The target is a low-complexity protein from Oscillatoriophycideae.

Target sequence: MKSIILHTATCLIALTFITPVRAENPQHLQQLLQTNLCRGCDLSGADLQGAHLIGADLREANLSGANLKEANLEGADLSGSNLENANLTATFFNNAELANANLQGADLTNSNFAFAHLSGADLTEATFLNTELLGADLTEAKLPTNVLVHNSEP

Starting binder: MSEEEREEYIAQYYPGAEEAFAAFAGAKSEEEAVEAAEEIYDLLSDEEKEELVKKPIEFPSPQAEDSNSQYLLGIEKEGDEYTVVVYNLNQ

The predicted pose of the binder on its target:
């Protein structure tokens, strides 16, 4: 009984000495990089530049403001994820699942979404510069409001 | 993705409309783009229109280094009405 009390106090001191949590969740980042499985994780602001995430499970993950520049997410499942304001420059999303993903304000410069499933995705305010979209499913996606052609027939 | 890959995709999924899609790709003004898009719409079967609703076709600028304009040619469905649409993605 006395040893249990001392052990408890030692554990509390050890817990209080743990350094403060950073902006992103480092345990979730480590989980993703070690297992490729991080459904519902908090990866906001994470540095994932150049990460190998082929086929990763990132459904409903928070990747807002994350740096995914040059990452490979080919065939990954990001359905329902939050990528708001993420850096997706030169990212590979070929055949990725992005249904209902939030891509508002994301930078898609030089990214590849060929044959990606973007149904219901929110792409408003996203940057599209040399973005590959051939064969992408954009059913009910929210696109930028600047429409050049409408009502081809009276 | 290359112009050749886009041309092969169009030939596979939109046979008979290849020349109209090429005119859209070569358009040098909004007016030319609108005219080409309207011709594409007129050539497509109902089934092809539904495919274009789901999968609009990107036409990146001929030279990303020269122009930052990127377009999607698609069809919007609102109720039972179809409308040809061109999105300028580089706002």
């Amino acid at each position: 009984m006395k040893s249990i009390i001392l052990h408890t106090a030692t554990c509390l001191i050890a817990l209080t000495f743990i350094t403060p949590v950073r902006a992103e969740n480092p345990q979730h980042l480590q989980q993703l990089l070690q297992t490729n499985l991080c459904r519902g994780c908090d990866l906001s602001g994470a540095d994932l530049q150049g990460a190998h995430l082929i086929g990763a499970d990132l459904r409903e993950a928070n990747l807002s403001g994350a740096n995914l520049k040059e990452a490979n997410l080919e065939g990954a499942d990001l359905s329902g994820s939050n990528l708001e304001n993420a850096n997706l420059t030169a990212t590979f999303f070929n055949n990725a699942e992005l249904a209902n993903a939030n891509l508002q304000g994301a930078d898609l410069t030089n990214s590849n979404f060929a044959f990606a499933h973007l149904s219901g995705a929110d792409l408003t305010e996203a940057t599209f510069l040399n973005t590959e979209l051939l064969g992408a499913d954009l059913t009910e996606a929210k696109l930028p409001t600047n429409v050049l052609v409408h009502n081809s027939e009276p | 993705m290359s112009e050749e890959e886009r041309e092969e995709y169009i030939a596979q999924y939109y046979p008979g409309a290849e020349e109209a899609f090429a005119a859209f790709a070569g358009a040098k003004s909004e007016e030319e783009a609108v005219e080409a898009a309207e011709e594409i719409y007129d050539l497509l079967s109902d089934e092809e229109k539904e495919e274009l609703v789901k999968k609009p076709i990107e036409f990146p600028s001929p030279q990303a280094e020269d122009s930052n304009s990127q377009y999607l040619l698609g069809i919007e469905k609102e109720g039972d009405e179809y409308t040809v649409v061109v999105y300028n993605l580089n706002q």

All structures and binding effects described here are predictions, not measurements, and may be mistaken.

## Round 1

The starting binder is the first template, and it receives E5M + N68S + Y87M + L89E. E5 grazes target L134, and N68 rests on target L129. Y87, in strand 3, lies against target L143 and V147, and L89 against target F128 and P144.

In this variant, the predicted interaction with the target is weakened. No reliable binding geometry emerges. Removing a ring and placing a charge at a nonpolar patch are plausible causes, though neither is tested alone.

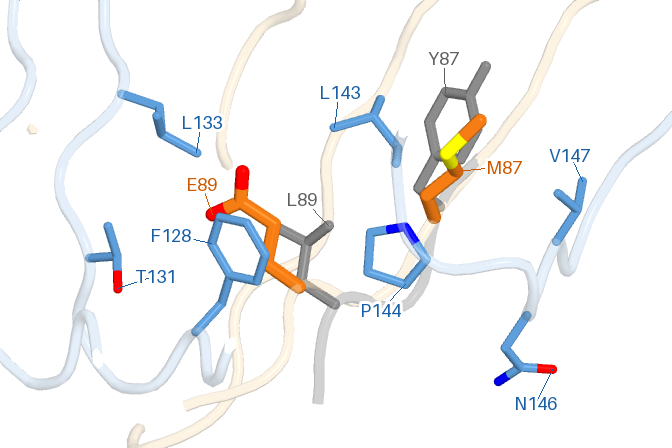
Y87M + L89E overlaid on the template's pose near target F128, L143, P144 and V147, with old side chains gray, new ones orange and target residues blue. Throughout, dashed lines are the polar contacts of just the one model drawn; the discussion ignores those that don't recur across predictions.

## Round 2

K54M alters a helix 4 residue whose backbone hydrogen-bonds to that of target L138.

The predicted effect is a looser hold on the target. The model cannot place the variant with confidence. Methionine offers the same backbone groups, so the known contact does not explain the loss.

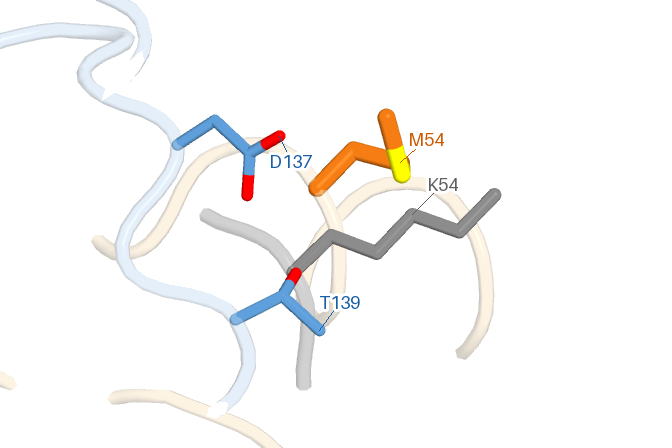
K54M beside target D137 and T139.

## Round 3

The changes are E30Y + D42Y + K55W + P56I. In helix 3, E30 touches target L148 and D42 lies near the like charge of target E153. Loop residue K55 meets target G135 and A136, and P56 meets target L138.

Relative to the template, predicted binding deteriorates. The docking is uncertain; added bulk or loss of the proline's rigidity may be responsible.

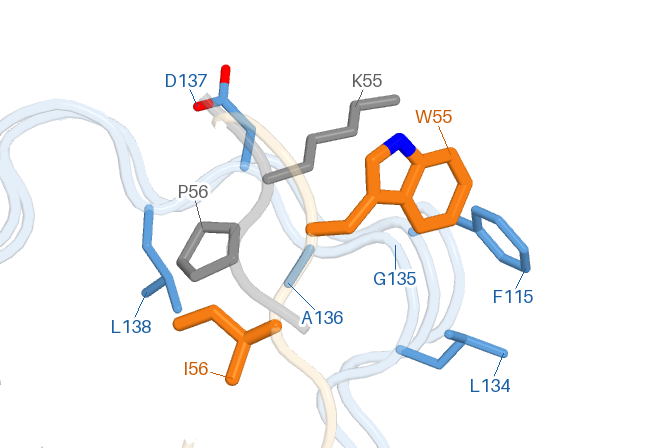
K55W + P56I near target G135, A136 and L138.

## Round 4

D42H, on its own, removes the binder's negative charge near target E153.

When it is modeled, the complex is about as stable as before, and the template stays. The variant's placement is doubtful, but nothing suggests that relieving this repulsion matters much.

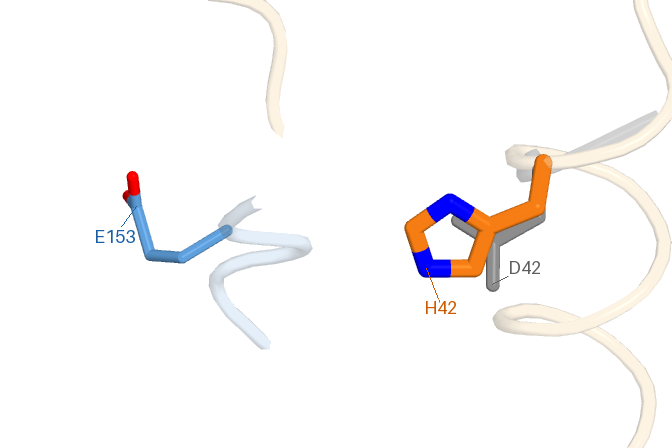
D42H with target E153.

## Round 5

E58Q replaces a strand 1 acid, close to the acidic target E132, with its neutral amide.

The variant's predicted binding far outperforms the template's. Q58 hydrogen-bonds to the backbone of target T131 and L133 and nestles against L133. Binder E30 leaves target L148, and binder Q70 loses its bond to the target N130 backbone. Removing the charge probably lets position 58 approach without repulsion, while the amide adds a hydrogen-bond donor. This variant becomes the template.

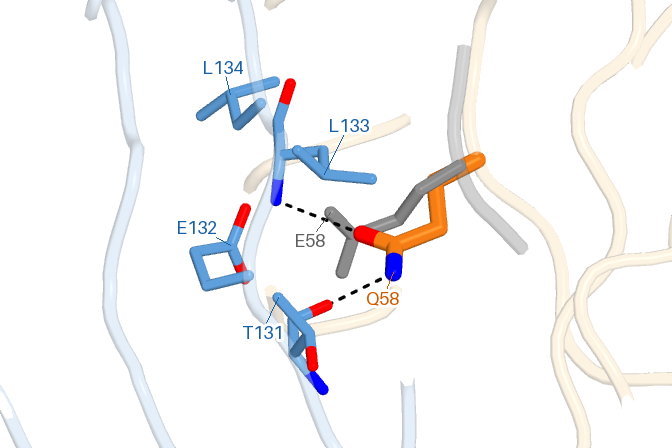
E58Q among target T131, E132 and L133.

## Round 6

P62K changes a loop proline that has no lasting contact with the target.

In the P62K variant, the modeled interaction is weakened. K62 also stays clear of the target, although binder E30 regains target L148 and binder E38 engages target H150. These contacts do not explain the decline; proline may help hold the binder's loop in shape.

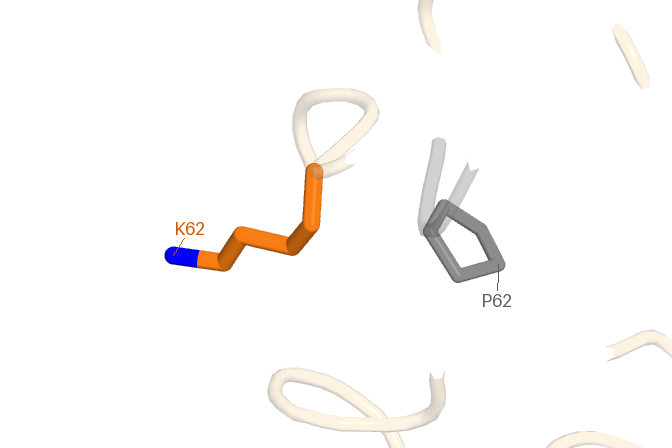
P62K, with no target residue close enough to draw.

## Round 7

This round combines M1Y + P56D + V86I + Q91I. M1 makes a backbone hydrogen bond to target E132 and touches target L134. P56 contacts target L138, V86 contacts target V149, and Q91 has no persistent partner.

The predicted hold on the target is much looser. No trustworthy arrangement is found. An aspartate facing the nonpolar target L138 is one suspect among the changes.

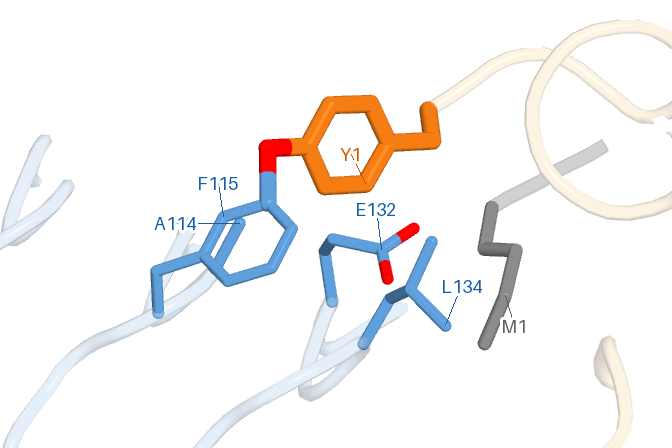
M1Y near target F115, E132 and L134.

## Round 8

The changes are E5L + A33I + Q58S + V84P. E5 and A33 make no regular target contact, and V84 brushes target V149. Q58 bonds to the backbone of target T131 and L133.

Relative to the template, predicted binding improves. L5 just reaches target L134, I33 stays away from the target, and P84 still brushes V149. S58 only skims T131 and L133. Binder Q70 recovers its bond to the target N130 backbone and binder E30 touches target L148, while binder M1 loses its bond to target E132.

No single change can take the credit, but the glutamine's hydrogen bonds are dispensable here. What glutamine and serine share, a lack of negative charge, may matter more. All four changes are carried forward.

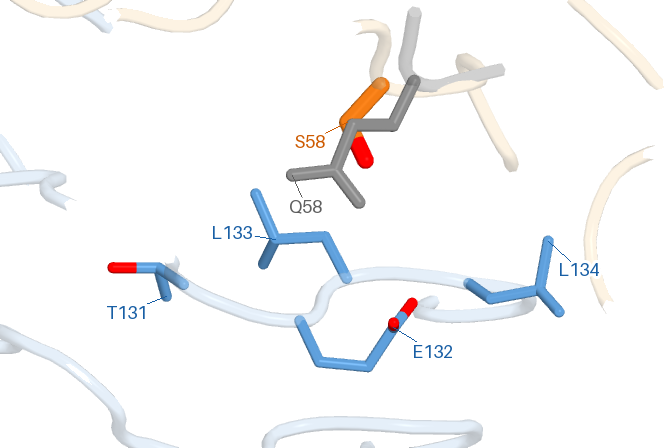
Q58S beside target T131, E132 and L133.

## Round 9

In S2D + T83S, the old S2 lightly touches target E132, while T83 in strand 3 has no consistent partner.

When the pair is modeled, the complex is stabilized. D2 forms a backbone hydrogen bond with target E132, and S83 remains out of contact. Binder M1 gains a backbone bond with target N130, which binder N68 and Q70 no longer press against. Binder L5 and S58 settle onto target L134 and L133, respectively. An acid beside an acid would hardly be expected to help, so the gain may come from a better-seated N-terminus. Both changes enter the template.

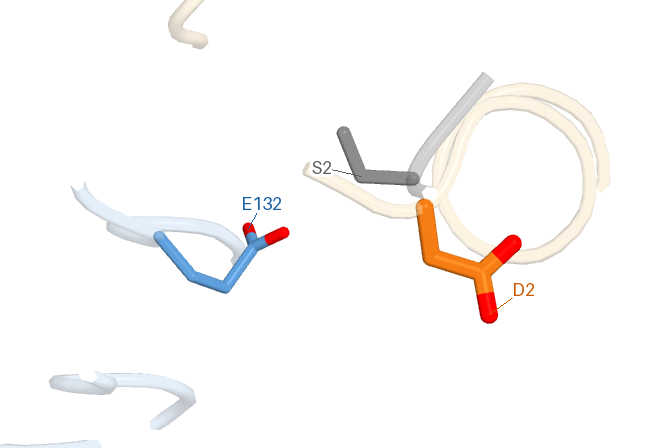
S2D next to target E132.

## Round 10

D2E + E30L lengthens the residue bonded to target E132 and puts a nonpolar side chain where E30 touches target L148.

The variant's predicted binding underperforms the template's. E2 loses the backbone bond and brings its charge close to E132, while L30 merely grazes target V147. Binder M1, L5 and V34 lose contacts with target N130, L134 and H150, respectively. Repulsion from the longer acid may unseat the N-terminus, though E30L could contribute.

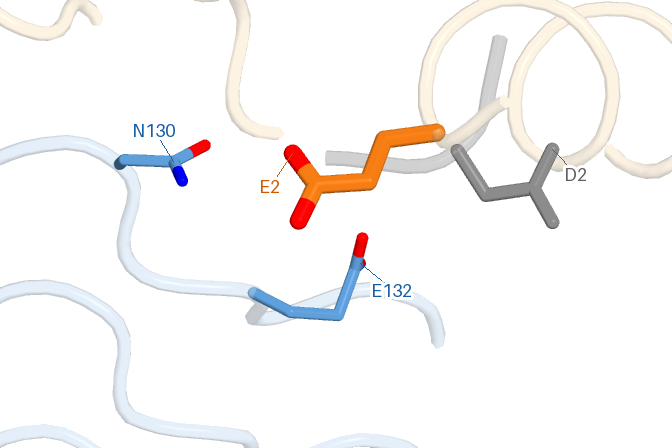
D2E near target N130 and E132.

## Round 11

The changes are M1Y + Y9F + V34I + Q70R. M1 engages target N130 and E132, Y9 in helix 1 covers target F115, L134 and G135, and V34 touches target H150. Q70, in strand 2, lies against target F128 and T131 and bonds to the backbone of N130 and T131.

In this variant, the predicted interaction is greatly weakened. F9 keeps the tyrosine's partners, and I34 shifts to target V149. Y1 hardly reaches N130, and binder D2 loses its bond to target E132. R70 still bonds to N130 and the T131 backbone but leaves F128, and binder N68 gains a backbone bond with N130. The larger residues at 1 and 70 may disturb the fit around this target loop.

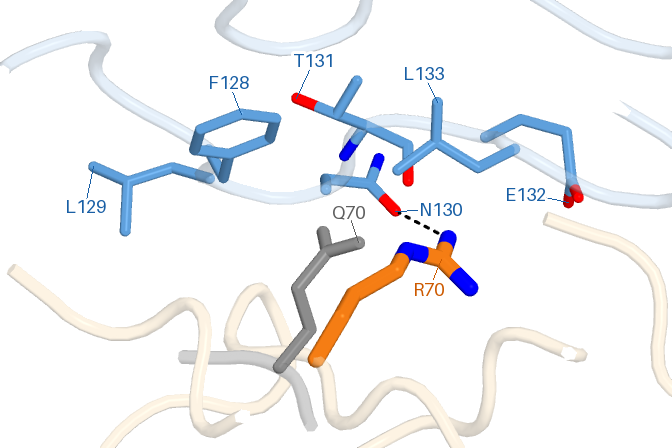
Q70R beside target F128, N130 and T131.

## Round 12

This round makes D2E + Q70F + L72A + N90T. D2 bonds to target E132, Q70 to the backbone of target N130 and T131, and N90 to the backbone of target F128. L72 sits against target L138 and L143.

The computed hold on the target is far looser. The complex has no dependable geometry. Phenylalanine cannot make the amide's hydrogen bonds and alanine probably leaves a nonpolar gap, but their effects cannot be separated from the rest.

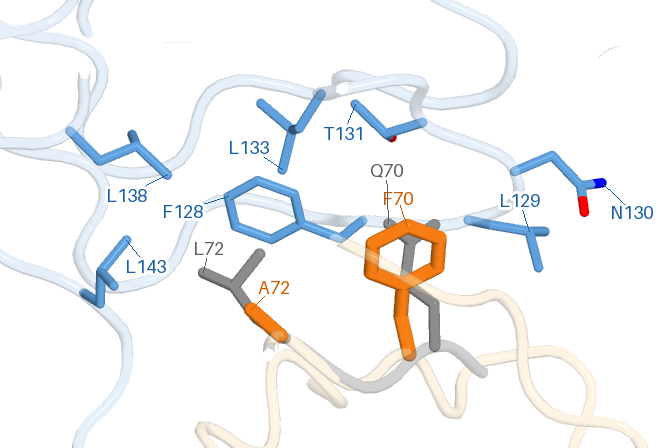
Q70F + L72A near target N130, T131, L138 and L143.

## Round 13

The changes are E38R + K55R + Y87W + N90Q. E38 hydrogen-bonds to target H150, and K55 runs along target G135, A136 and D137. Y87 covers target L143 and V147, and N90 bonds to the target F128 backbone.

Relative to the template, predicted binding persists about unchanged, and the changes are not kept. R55 adds a bond to the G135 backbone, and W87 covers the same patch as tyrosine. R38 only brushes target S152, and Q90 loses contact. Binder I33 gains target L148, while binder V34 and P84 meet target V149. Gains may offset losses, or these positions may simply be tolerant.

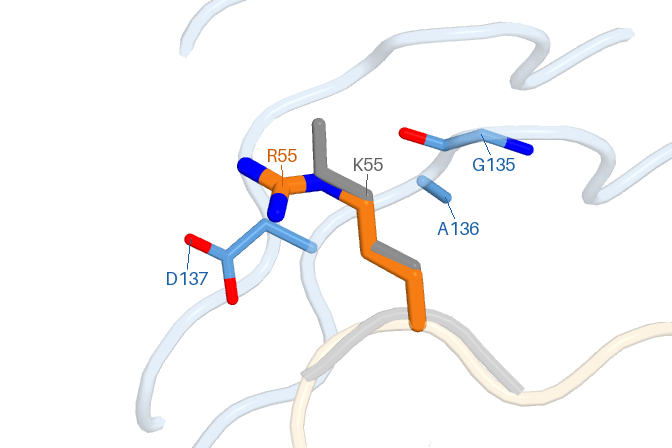
K55R along target G135, A136 and D137.

## Round 14

E30D shortens the helix 3 acid that touches target L148.

When it is modeled, the complex is essentially unaffected, and the template keeps E30. D30 maintains the contact, which suggests that exact length matters little here.

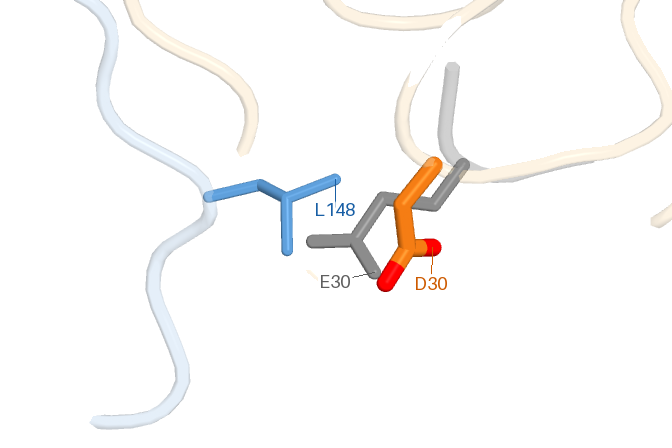
E30D beside target L148.

## Round 15

P56V + L89V alters two loop residues: P56 rests on target L138, and L89 spans target F128 and P144.

The variant's predicted binding falls far below the template's. V56 keeps L138 and gains backbone bonds with target G135 and A136, and binder S58 bonds to target E132 and L133. However, V89 no longer reaches P144, binder L72 leaves target L143, and binder Q91 leaves target N146. The new bonds apparently cannot make up for poorer nonpolar packing or a less rigid loop.

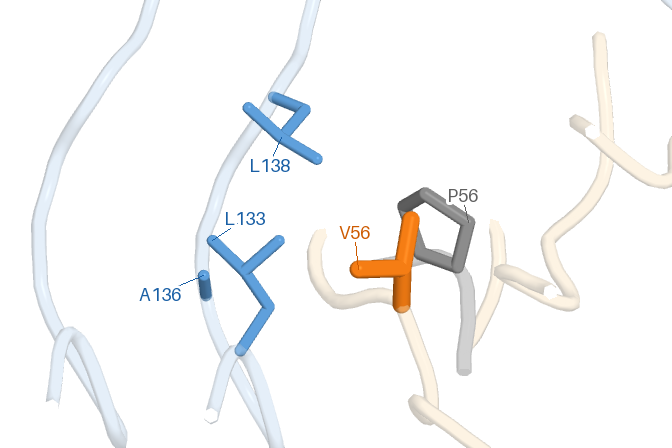
P56V near target L133, A136 and L138.

## Round 16

The changes are M1N + V34Q + E38T + P56I. M1 engages target N130 and E132, V34 and E38 meet target H150, and P56 touches target L138.

In this variant, the modeled interaction is much weakened. N1 detaches, and binder D2 loses its bond to target E132. Q34 only skims target V149 and H150, though T38 still bonds to H150. I56 makes the same backbone bonds as valine, while binder K55 withdraws from target A136 and D137. Disruption of the N-terminus and of this loop may both contribute.

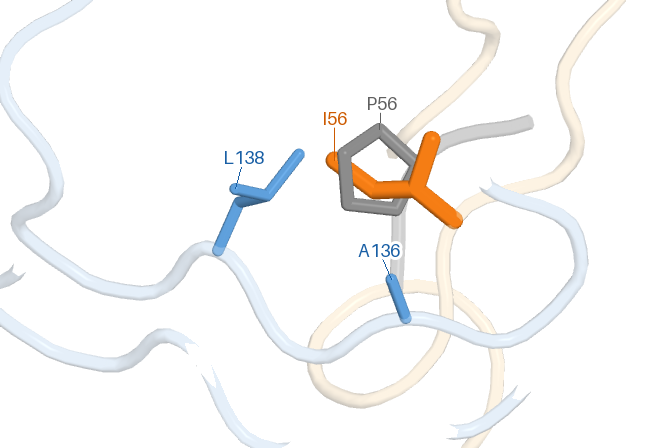
P56I beside target A136 and L138.

## What the target asks of a binder

The best design is the template from round 9, predicted to bind far better than the start. It carries S2D + E5L + A33I + E58S + T83S + V84P.

Final binder: MDEELREEYIAQYYPGAEEAFAAFAGAKSEEEIVEAAEEIYDLLSDEEKEELVKKPISFPSPQAEDSNSQYLLGIEKEGDEYSPVVYNLNQ

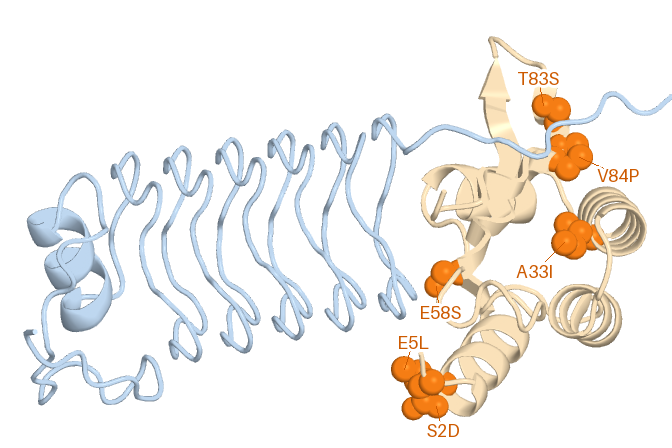
The whole final complex, with the target pale blue, the binder pale orange and side chains that differ from the start as orange spheres.

The predictions most clearly favor an uncharged polar residue at binder position 58, beside target E132 and L133. Glutamine gives the one large gain traced to a single change, and serine also serves. At the N-terminus they favor M1 and the short D2, whose backbone bonds reach target N130 and E132.

The modeled interface rests on nonpolar contacts: binder L5 and Y9 at target L134, P56 and L72 at target L138, an aromatic residue at 87 over target L143 and V147, and a full-length leucine at 89 across target F128 and P144. Binder Q70 supplies an amide to the backbone of target N130 and T131, while binder K54, V86 and N88 pair their backbones with target L138, L148 and N146, respectively.

The predictions disfavor glutamate near target E132 and the changes K54M and P62K. Every variant replacing M1, P56, Q70 or L89 also fares worse, though always with other changes present. Extra hydrogen bonds are no guarantee of improvement: the favored designs preserve the nonpolar fit and keep long acidic side chains away from target E132.